A binder at this site faced a chemical problem: a helix lined with carboxylates lay beside a small nonpolar loop. Acidic groups are costly to strip of water unless they receive charged or hydrogen-bonding partners, whereas nonpolar surface is best covered. The target was a DUF6382 domain-containing protein from Lachnospiraceae, and the binder was a nanobody, numbered sequentially along its chain. All structures and binding outcomes here were computed, and none was measured.

Target sequence: MQIDYKRDLNHTYVILQEEKEPDTASYQIRMLLTNAIPGLLDCKIGKMDDKTLFYYEVTSKQSLQSVFEQRSIGAEALRKLFEQLLDLLEELGQYLLAPDGLVLQPELVFADANLENFSFCYLPGKQGHTGCFQKQIRELMEYLLPKLDHQEQDAVVLGYGLYREISAEIFSVEMIQALLYQTGKEKKETTEQEGKERPRACLKNI

Starting nanobody: DVQLQASGGGSVQAGGSLRLSCVASQNIKSFNKMGWYRQVPGSQRERVALIWGDKTQYAGSVEGRFTISRDNAKNSIYLQMNNLKPEDSAVYYCRAGRALGYWGQGTQVTVSS

Predicted structure:
Amino acid sequence: MQIDYKRDLNHTYVILQEEKEPDTASYQIRMLLTNAIPGLLDCKIGKMDDKTLFYYEVTSKQSLQSVFEQRSIGAEALRKLFEQLLDLLEELGQYLLAPDGLVLQPELVFADANLENFSFCYLPGKQGHTGCFQKQIRELMEYLLPKLDHQEQDAVVLGYGLYREISAEIFSVEMIQALLYQTGKEKKETTEQEGKERPRACLKNI
Amino acid sequence: DVQLQASGGGSVQAGGSLRLSCVASQNIKSFNKMGWYRQVPGSQRERVALIWGDKTQYAGSVEGRFTISRDNAKNSIYLQMNNLKPEDSAVYYCRAGRALGYWGQGTQVTVSS
Repeated sequence: MQIDYKRDLNHTYVILQEEKEPDTASYQIRMLLTNAIPGLLDCKIGKMDDKTLFYYEVTSKQSLQSVFEQRSIGAEALRKLFEQLLDLLEELGQYLLAPDGLVLQPELVFADANLENFSFCYLPGKQGHTGCFQKQIRELMEYLLPKLDHQEQDAVVLGYGLYREISAEIFSVEMIQALLYQTGKEKKETTEQEGKERPRACLKNI
Repeated sequence: DVQLQASGGGSVQAGGSLRLSCVASQNIKSFNKMGWYRQVPGSQRERVALIWGDKTQYAGSVEGRFTISRDNAKNSIYLQMNNLKPEDSAVYYCRAGRALGYWGQGTQVTVSS
């Protein structure tokens, strides 16, 4: 997967190109181009030398890699990142989009200046570019662990707690949510989740 | 924890209007995405309206009749429902960001012909 940046007068784009040419008539690409999906960067496609390019608008945002190159991550930012990632999983379900299409590399996850809102790239396609969702979220957490603000006890507790649950053999959205909202209160709601959303793709496909 | 209180339901004649309100607690950790859902007994919950950032989205059955709005200073969202139809009768719920958090108590909307 190739990554480029383009800046014009008022806009900044990150440009993704897959190694294999995508099916631009696919359901997934149609959903990305025709819908504003909460949590995803606005996406459009273009052609250059008969290659399909995915343009993601990142104006006024920075990648996590850029933000945390020289600063640590606190509990509040870490909580917001994972809360918004879980919200995005729900949105992907509404559009019948697999979580594996998310691109969770630190250089391709974006934040606003205040670390209040996080935005993600969705790249439908082949396994070779992203790996499964659980592998990607684990690698993202492995990137973040050395960035934790170790003087903030809550950041350390939350960070290693998240890593433990993400690295478990069976990934559990419910357990991740419980960690994010532990304020001395715990409410078990067996909504059956709505089907007990458990993106265990890596484990189940082995 | 997110605490949500939905209000403003009631009975109304077809063609009428209602305005629902939802106030989120001061303890919200993430407030980026909020929405309204409705449920008729025996059916699954349906997402009716969603607001995030400066964007909105509506179910096709209510588009053009319902308007979601947000007051960030009050941690509140609203649902203006115009030209109500009997099929809009349901319990309406608000939700803030959390996939499996509290739905809060709903508010009943009943539309008679």

At the outset, the binder's Lys33, Arg47 and Arg95 paired with the target's helical Glu90 and Glu91, while Leu50 and Trp52 of CDR2 covered the target's loop at Pro38. Each variant was built on the reference, the best design up to that point.

Mutating asparagine 32 to glycine and glutamine 57 to glutamate gave a large predicted loss. In CDR1, Asn32 had only grazed the target, but Gln57 in CDR2 had hydrogen-bonded to the target's Tyr95 and Ala36 backbone. A carboxylate cannot donate such bonds, which may have mattered, though the variant could not be placed reliably.

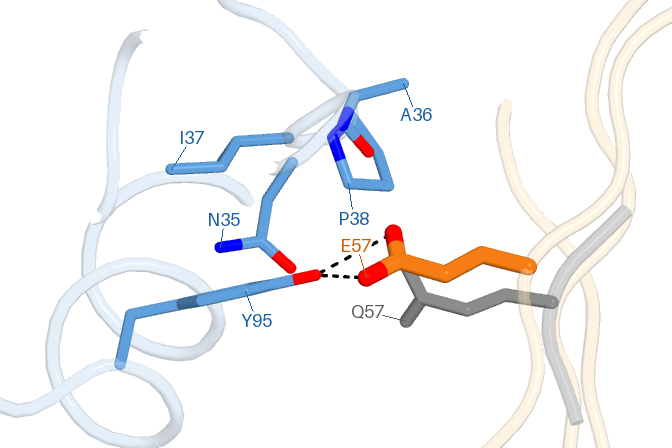
Glutamine 57 to glutamate, with the old side chain gray, the new one orange and target residues, including Ala36 and Tyr95, blue. Only one of the repeated predictions is pictured each time, with dashes for its possible hydrogen bonds; the text goes by what most predictions agree on, which may be fewer bonds.

With lysine 29 to serine and lysine 33 to phenylalanine, computed binding went down sharply. Lys29 had been peripheral, whereas Lys33 had formed salt bridges with the target's Glu90 and Glu91. No dependable pose emerged, plausibly because a phenyl ring offers those acids no compensation.

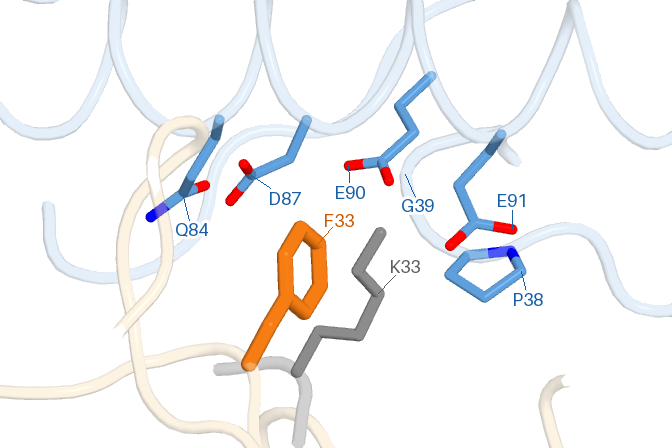
Lysine 33 to phenylalanine, with the target's Asp87, Glu90 and Glu91.

Tryptophan 52 to lysine, with glycine 101 to arginine in CDR3, was predicted to bind far more weakly. Trp52 had rested on the target's Ala36 and Pro38, while Gly101 had no lasting contact. The binding mode became uncertain, perhaps because a flexible cation covers that patch poorly.

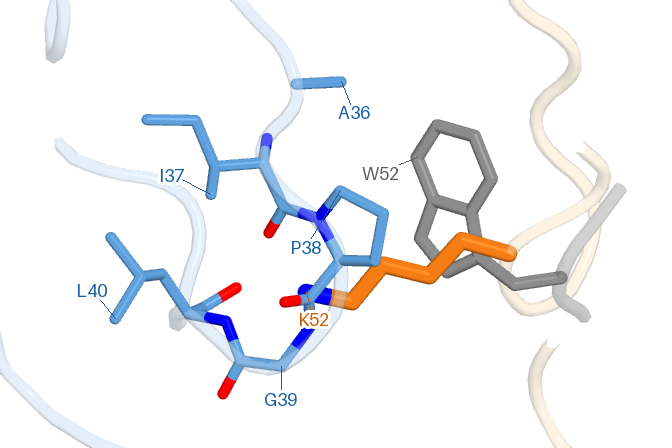
Tryptophan 52 to lysine, overlaid on the earlier pose, with the target's Ala36, Ile37 and Pro38.

Lysine 55 to arginine and glutamine 57 to phenylalanine produced a large predicted gain and became the reference. Phe57 traded glutamine's hydrogen bonds for nonpolar contact with the target's Ala36 and Pro38, while Arg55 only brushed Asp42, the lysine's former salt-bridge partner. The binder shifted, and its Asn32 gained a hydrogen bond to the target's Asp87. Aromatic cover of the loop seemed the likelier cause, although neither mutation was tried alone.

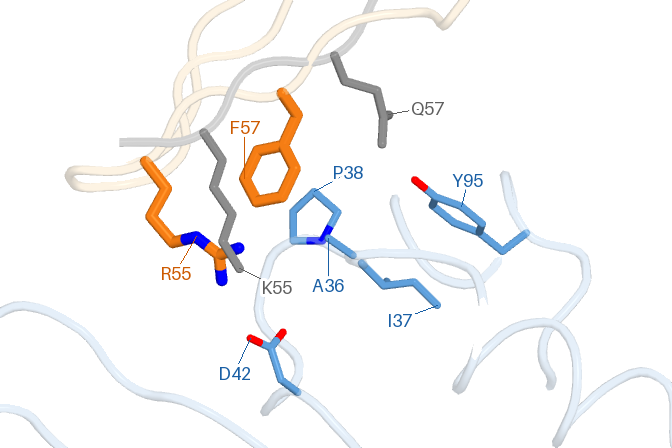
Glutamine 57 to phenylalanine and lysine 55 to arginine, with the target's Ala36, Pro38 and Asp42.

The modelled interface deteriorated severely with asparagine 32 to glutamate and lysine 33 to leucine. Asn32 had bonded to the target's Asp87, and Lys33 to Glu90 and Glu91. Adding an acid while removing a cation probably repelled the helix, and no convincing complex formed.

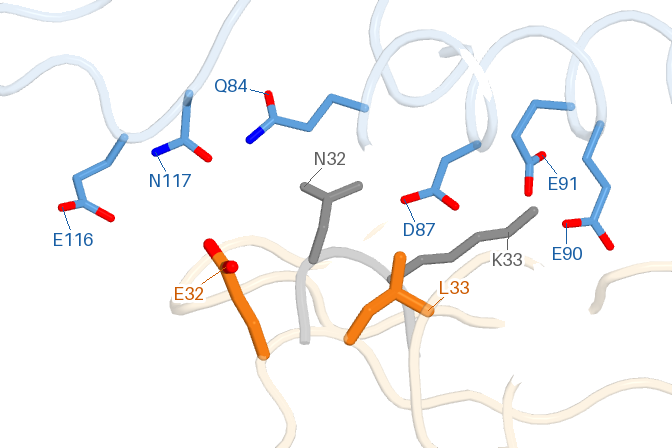
Lysine 33 to leucine and asparagine 32 to glutamate, with the target's Asp87, Glu90 and Glu91.

Lysine 33 to leucine, arginine 55 to serine and arginine 98 to asparagine also brought a large predicted loss. Lys33 could no longer pair with the helix, nor could Arg98 of CDR3 pair with the target's Glu83. The pose was unresolved, possibly because so much positive charge went at once.

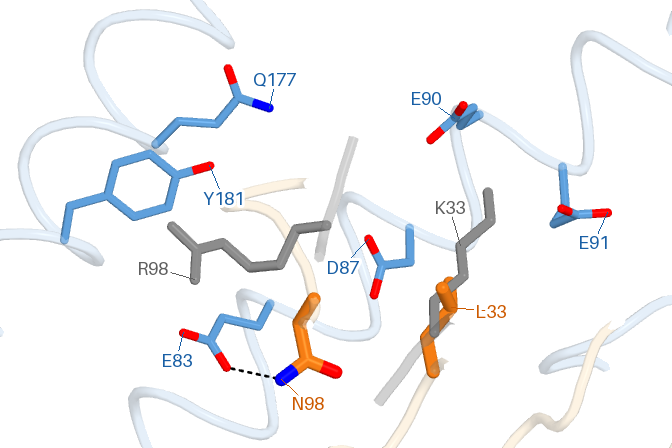
Arginine 98 to asparagine and lysine 33 to leucine, with the target's Glu83, Glu90 and Glu91.

Combining tryptophan 52 to threonine, phenylalanine 57 to tryptophan, glycine 97 to glutamate and leucine 100 to valine sent computed binding far down. Trp52 had spanned the target's loop and helix, from Pro38 to Asp87 and Glu91, a reach threonine lacks. Without a reliable pose, that change could not be separated from the bulkier ring or added acid.

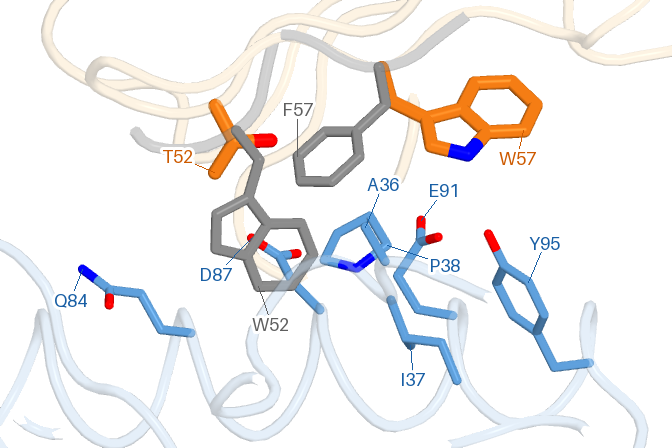
Tryptophan 52 to threonine and phenylalanine 57 to tryptophan, overlaid on the earlier pose, with the target's Pro38, Asp87 and Glu91.

A variant carrying lysine 33 to arginine, tryptophan 52 to tyrosine, phenylalanine 57 to histidine and alanine 99 to leucine was predicted to bind much more weakly. It kept a cation for the target's acids and rings for its loop, yet found no settled position. The contacts did not explain why.

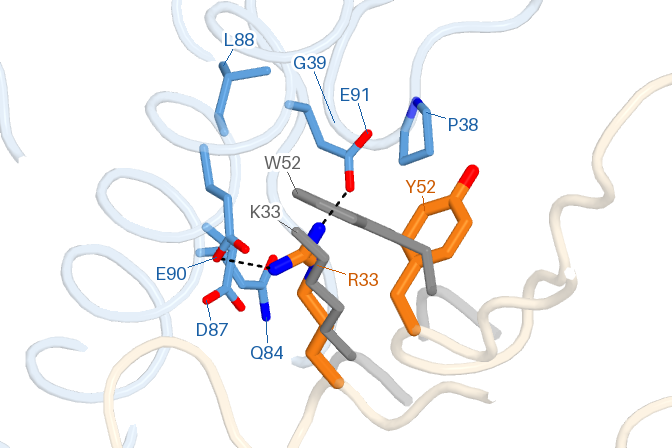
Tryptophan 52 to tyrosine and lysine 33 to arginine, with the target's Pro38, Asp87 and Glu90.

Asparagine 32 to histidine, tryptophan 52 to lysine and leucine 100 to serine gave a large predicted loss. His32 hydrogen-bonded to the target's Asn117 instead of Asp87. Lys52 formed a salt bridge with Asp87 but covered less surface, and Ser100 withdrew from the target's Gln177. The binder's Lys33 also lost Glu91, so new ion pairs apparently did not repay what was surrendered.

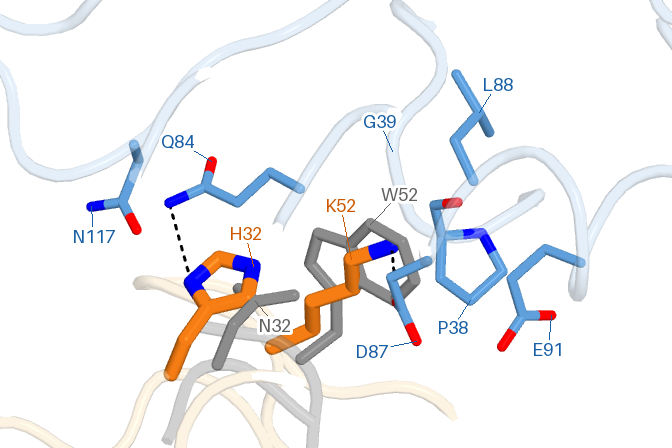
Tryptophan 52 to lysine and asparagine 32 to histidine, with the target's Pro38, Asp87 and Asn117.

Computed binding went down with asparagine 32 to serine, glycine 53 to isoleucine and glycine 97 to proline. Ile53 gained contact with the target's Asn117, but the shorter Ser32 lost the hydrogen bond to Asp87, and the binder's Leu100 left Gln177. Those losses may have outweighed the added contact.

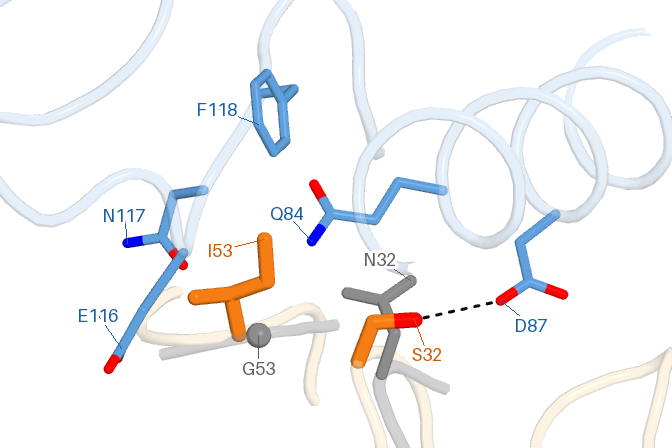
Asparagine 32 to serine and glycine 53 to isoleucine, with the target's Gln84, Asp87 and Asn117.

Aspartate 54 to tryptophan with phenylalanine 57 to leucine was predicted to bind more weakly. Position 54 stayed marginal despite its new bulk. Leu57 kept the target's Pro38 but lost Ala36, and the binder's Leu50 slipped off Pro38, suggesting that a flat ring covered this loop better than a branched chain.

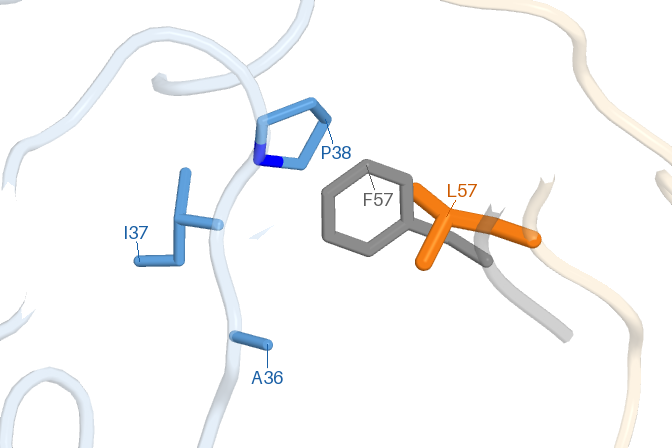
Phenylalanine 57 to leucine, with the target's Ala36, Ile37 and Pro38.

Leucine 50 to histidine, tryptophan 52 to lysine and phenylalanine 57 to asparagine made the modelled interface deteriorate drastically. All had lain against the target's Pro38. Turning them polar presumably dismantled the hydrophobic cover, and no trustworthy pose remained.

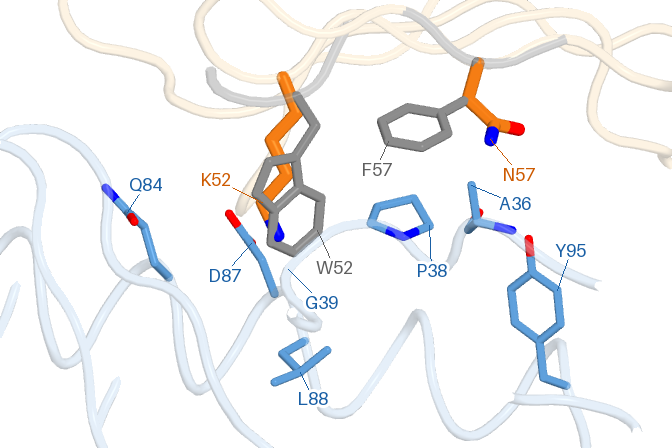
Tryptophan 52 to lysine and phenylalanine 57 to asparagine, overlaid on the earlier pose, with the target's Ala36 and Pro38.

With asparagine 32 to tryptophan, tryptophan 52 to tyrosine, glycine 53 to phenylalanine and arginine 98 to serine, the modelled interface improved, and this variant became the reference. Trp32 kept the bond to the target's Asp87 and reached Lys80 and Glu83. Tyr52 covered less than tryptophan, but Phe53 spread over the target's Gln84, Glu116 and Asn117. Ser98 replaced a salt bridge to Glu83 with a hydrogen bond, while the binder's Lys33 and Arg55 gained salt bridges to Asp87 and Asp42, respectively. The credit belonged to the set.

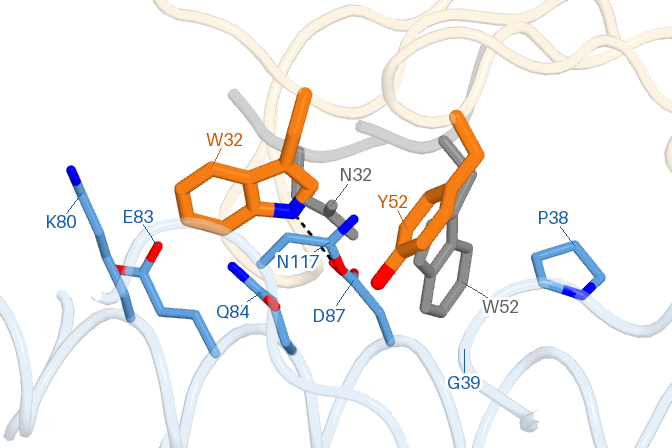
Tryptophan 52 to tyrosine and asparagine 32 to tryptophan, with the target's Pro38, Lys80, Glu83 and Asp87.

Tryptophan 32 to histidine, methionine 34 to valine and glycine 101 to aspartate yielded a predicted gain and were carried forward. His32 shed tryptophan's broad contact but still bonded to the target's Asp87, and positions 34 and 101 stayed clear of the target. After a shift, the binder's Tyr52 and Ser98 also hydrogen-bonded to Asp87. Surrounding that carboxylate with donors may have been the benefit.

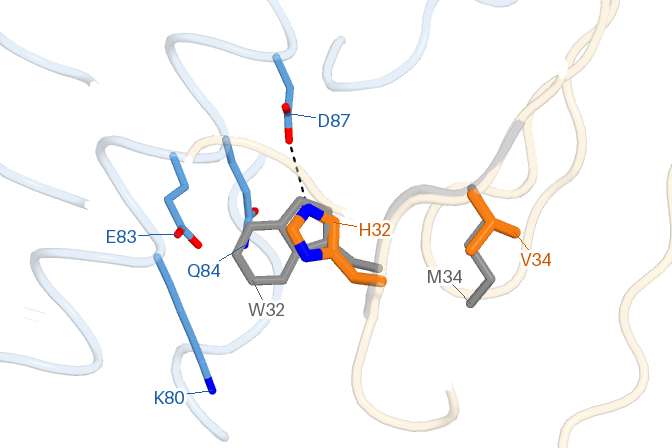
Tryptophan 32 to histidine and methionine 34 to valine, with the target's Glu83, Gln84 and Asp87.

Histidine 32 to asparagine, phenylalanine 53 to serine and phenylalanine 57 to glutamine caused a large predicted loss. Ser53 and Gln57 made hydrogen bonds, to the target's Asn117 and Ala36 backbone respectively, but covered less than the rings had. Asn32 and Lys33 both lost their bonds to Asp87. Small polar groups seemed poor substitutes for aromatic surface.

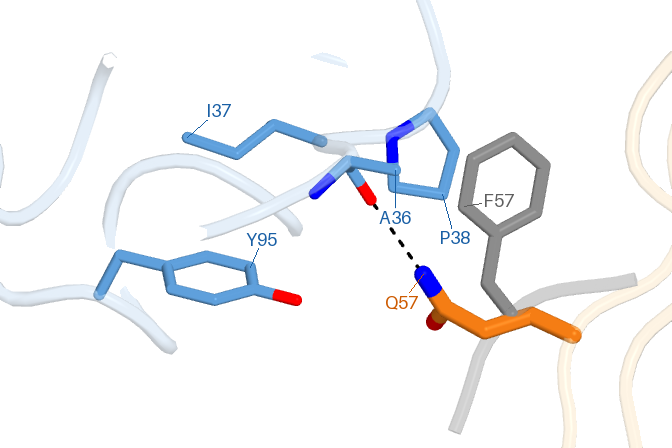
Phenylalanine 57 to glutamine, with the target's Ala36, Ile37 and Pro38.

Phenylalanine 53 to glycine and tyrosine 58 to phenylalanine lowered computed binding. Gly53 gave up the target's Gln84 and Glu116 and scarcely reached Asn117, and the binder's Arg47 lost its hydrogen bonds to Gln94 and Tyr95. Since Tyr58 had been peripheral, the missing ring at 53 was the likelier cause.

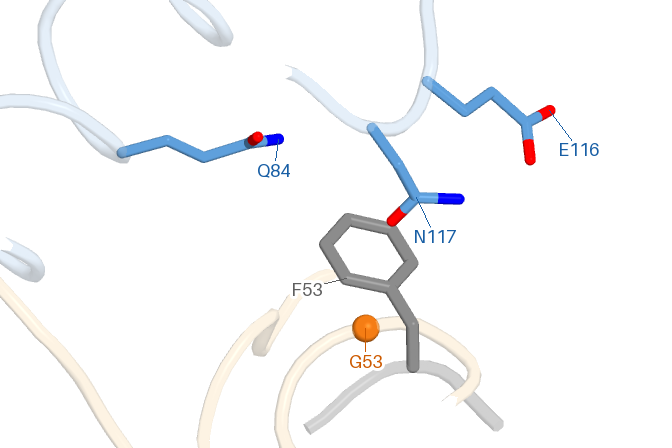
Phenylalanine 53 to glycine, with the target's Gln84, Glu116 and Asn117.

Serine 98 to arginine with alanine 99 to serine was predicted to bind more weakly. Arg98 formed salt bridges with the target's Glu76 and Glu83, and Ser99 hydrogen-bonded to Glu83. However, Arg98 abandoned Asp87 and approached the target's Arg79. The binder's Lys33 lost Glu90 as its Asp101 drew near that acid, so peripheral gains apparently came at the centre's expense.

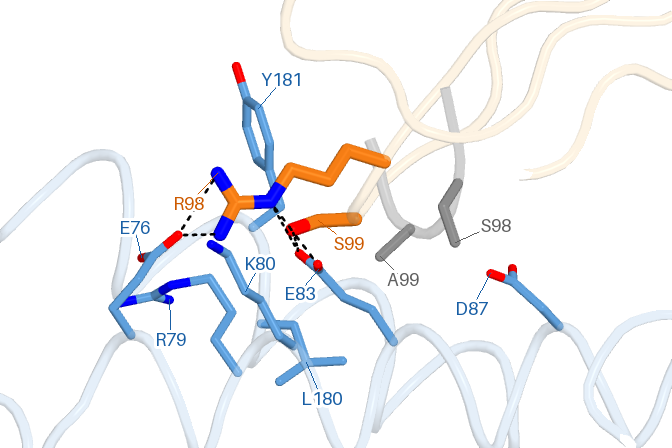
Alanine 99 to serine and serine 98 to arginine, with the target's Glu76, Arg79, Glu83 and Asp87.

The best design overall was therefore the reference carrying His32, Val34, Tyr52, Phe53, Arg55, Phe57, Ser98 and Asp101. It had a confidently modelled interface and was predicted to bind far more tightly than the start.

Final nanobody: DVQLQASGGGSVQAGGSLRLSCVASQNIKSFHKVGWYRQVPGSQRERVALIYFDRTFYAGSVEGRFTISRDNAKNSIYLQMNNLKPEDSAVYYCRAGSALDYWGQGTQVTVSS

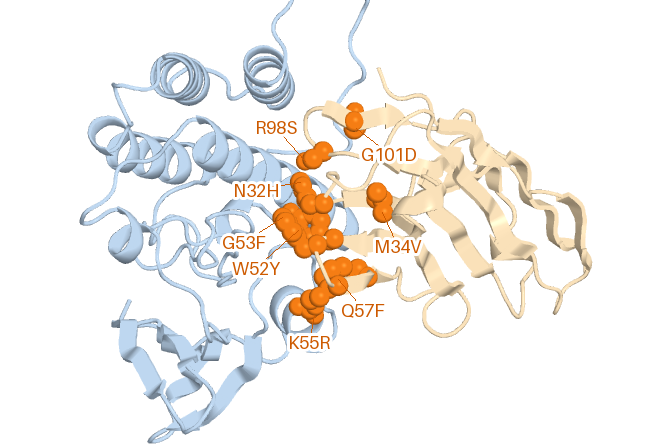
The final complex, with the target pale blue, the binder pale orange and side chains that differ from the start as orange spheres.

The predictions favored cations facing the acids: the binder's Lys33, Arg47 and Arg95 for the target's Asp87, Glu90 and Glu91, and Arg55 for Asp42. They favored hydrogen-bond donors at binder positions 32, 52 and 98 around Asp87. For covering surface, they favored Leu50, Tyr52 and Phe57 over the target's Pro38 loop, Phe53 against Gln84, Glu116 and Asn117, and Ala99 and Leu100 beside Leu180 and Tyr181. Although mutations always came in groups, the pattern argued against removing Lys33, placing acids at binder positions 32 or 57, replacing the CDR2 rings with small or charged side chains, and gaining outlying salt bridges at the cost of central ones.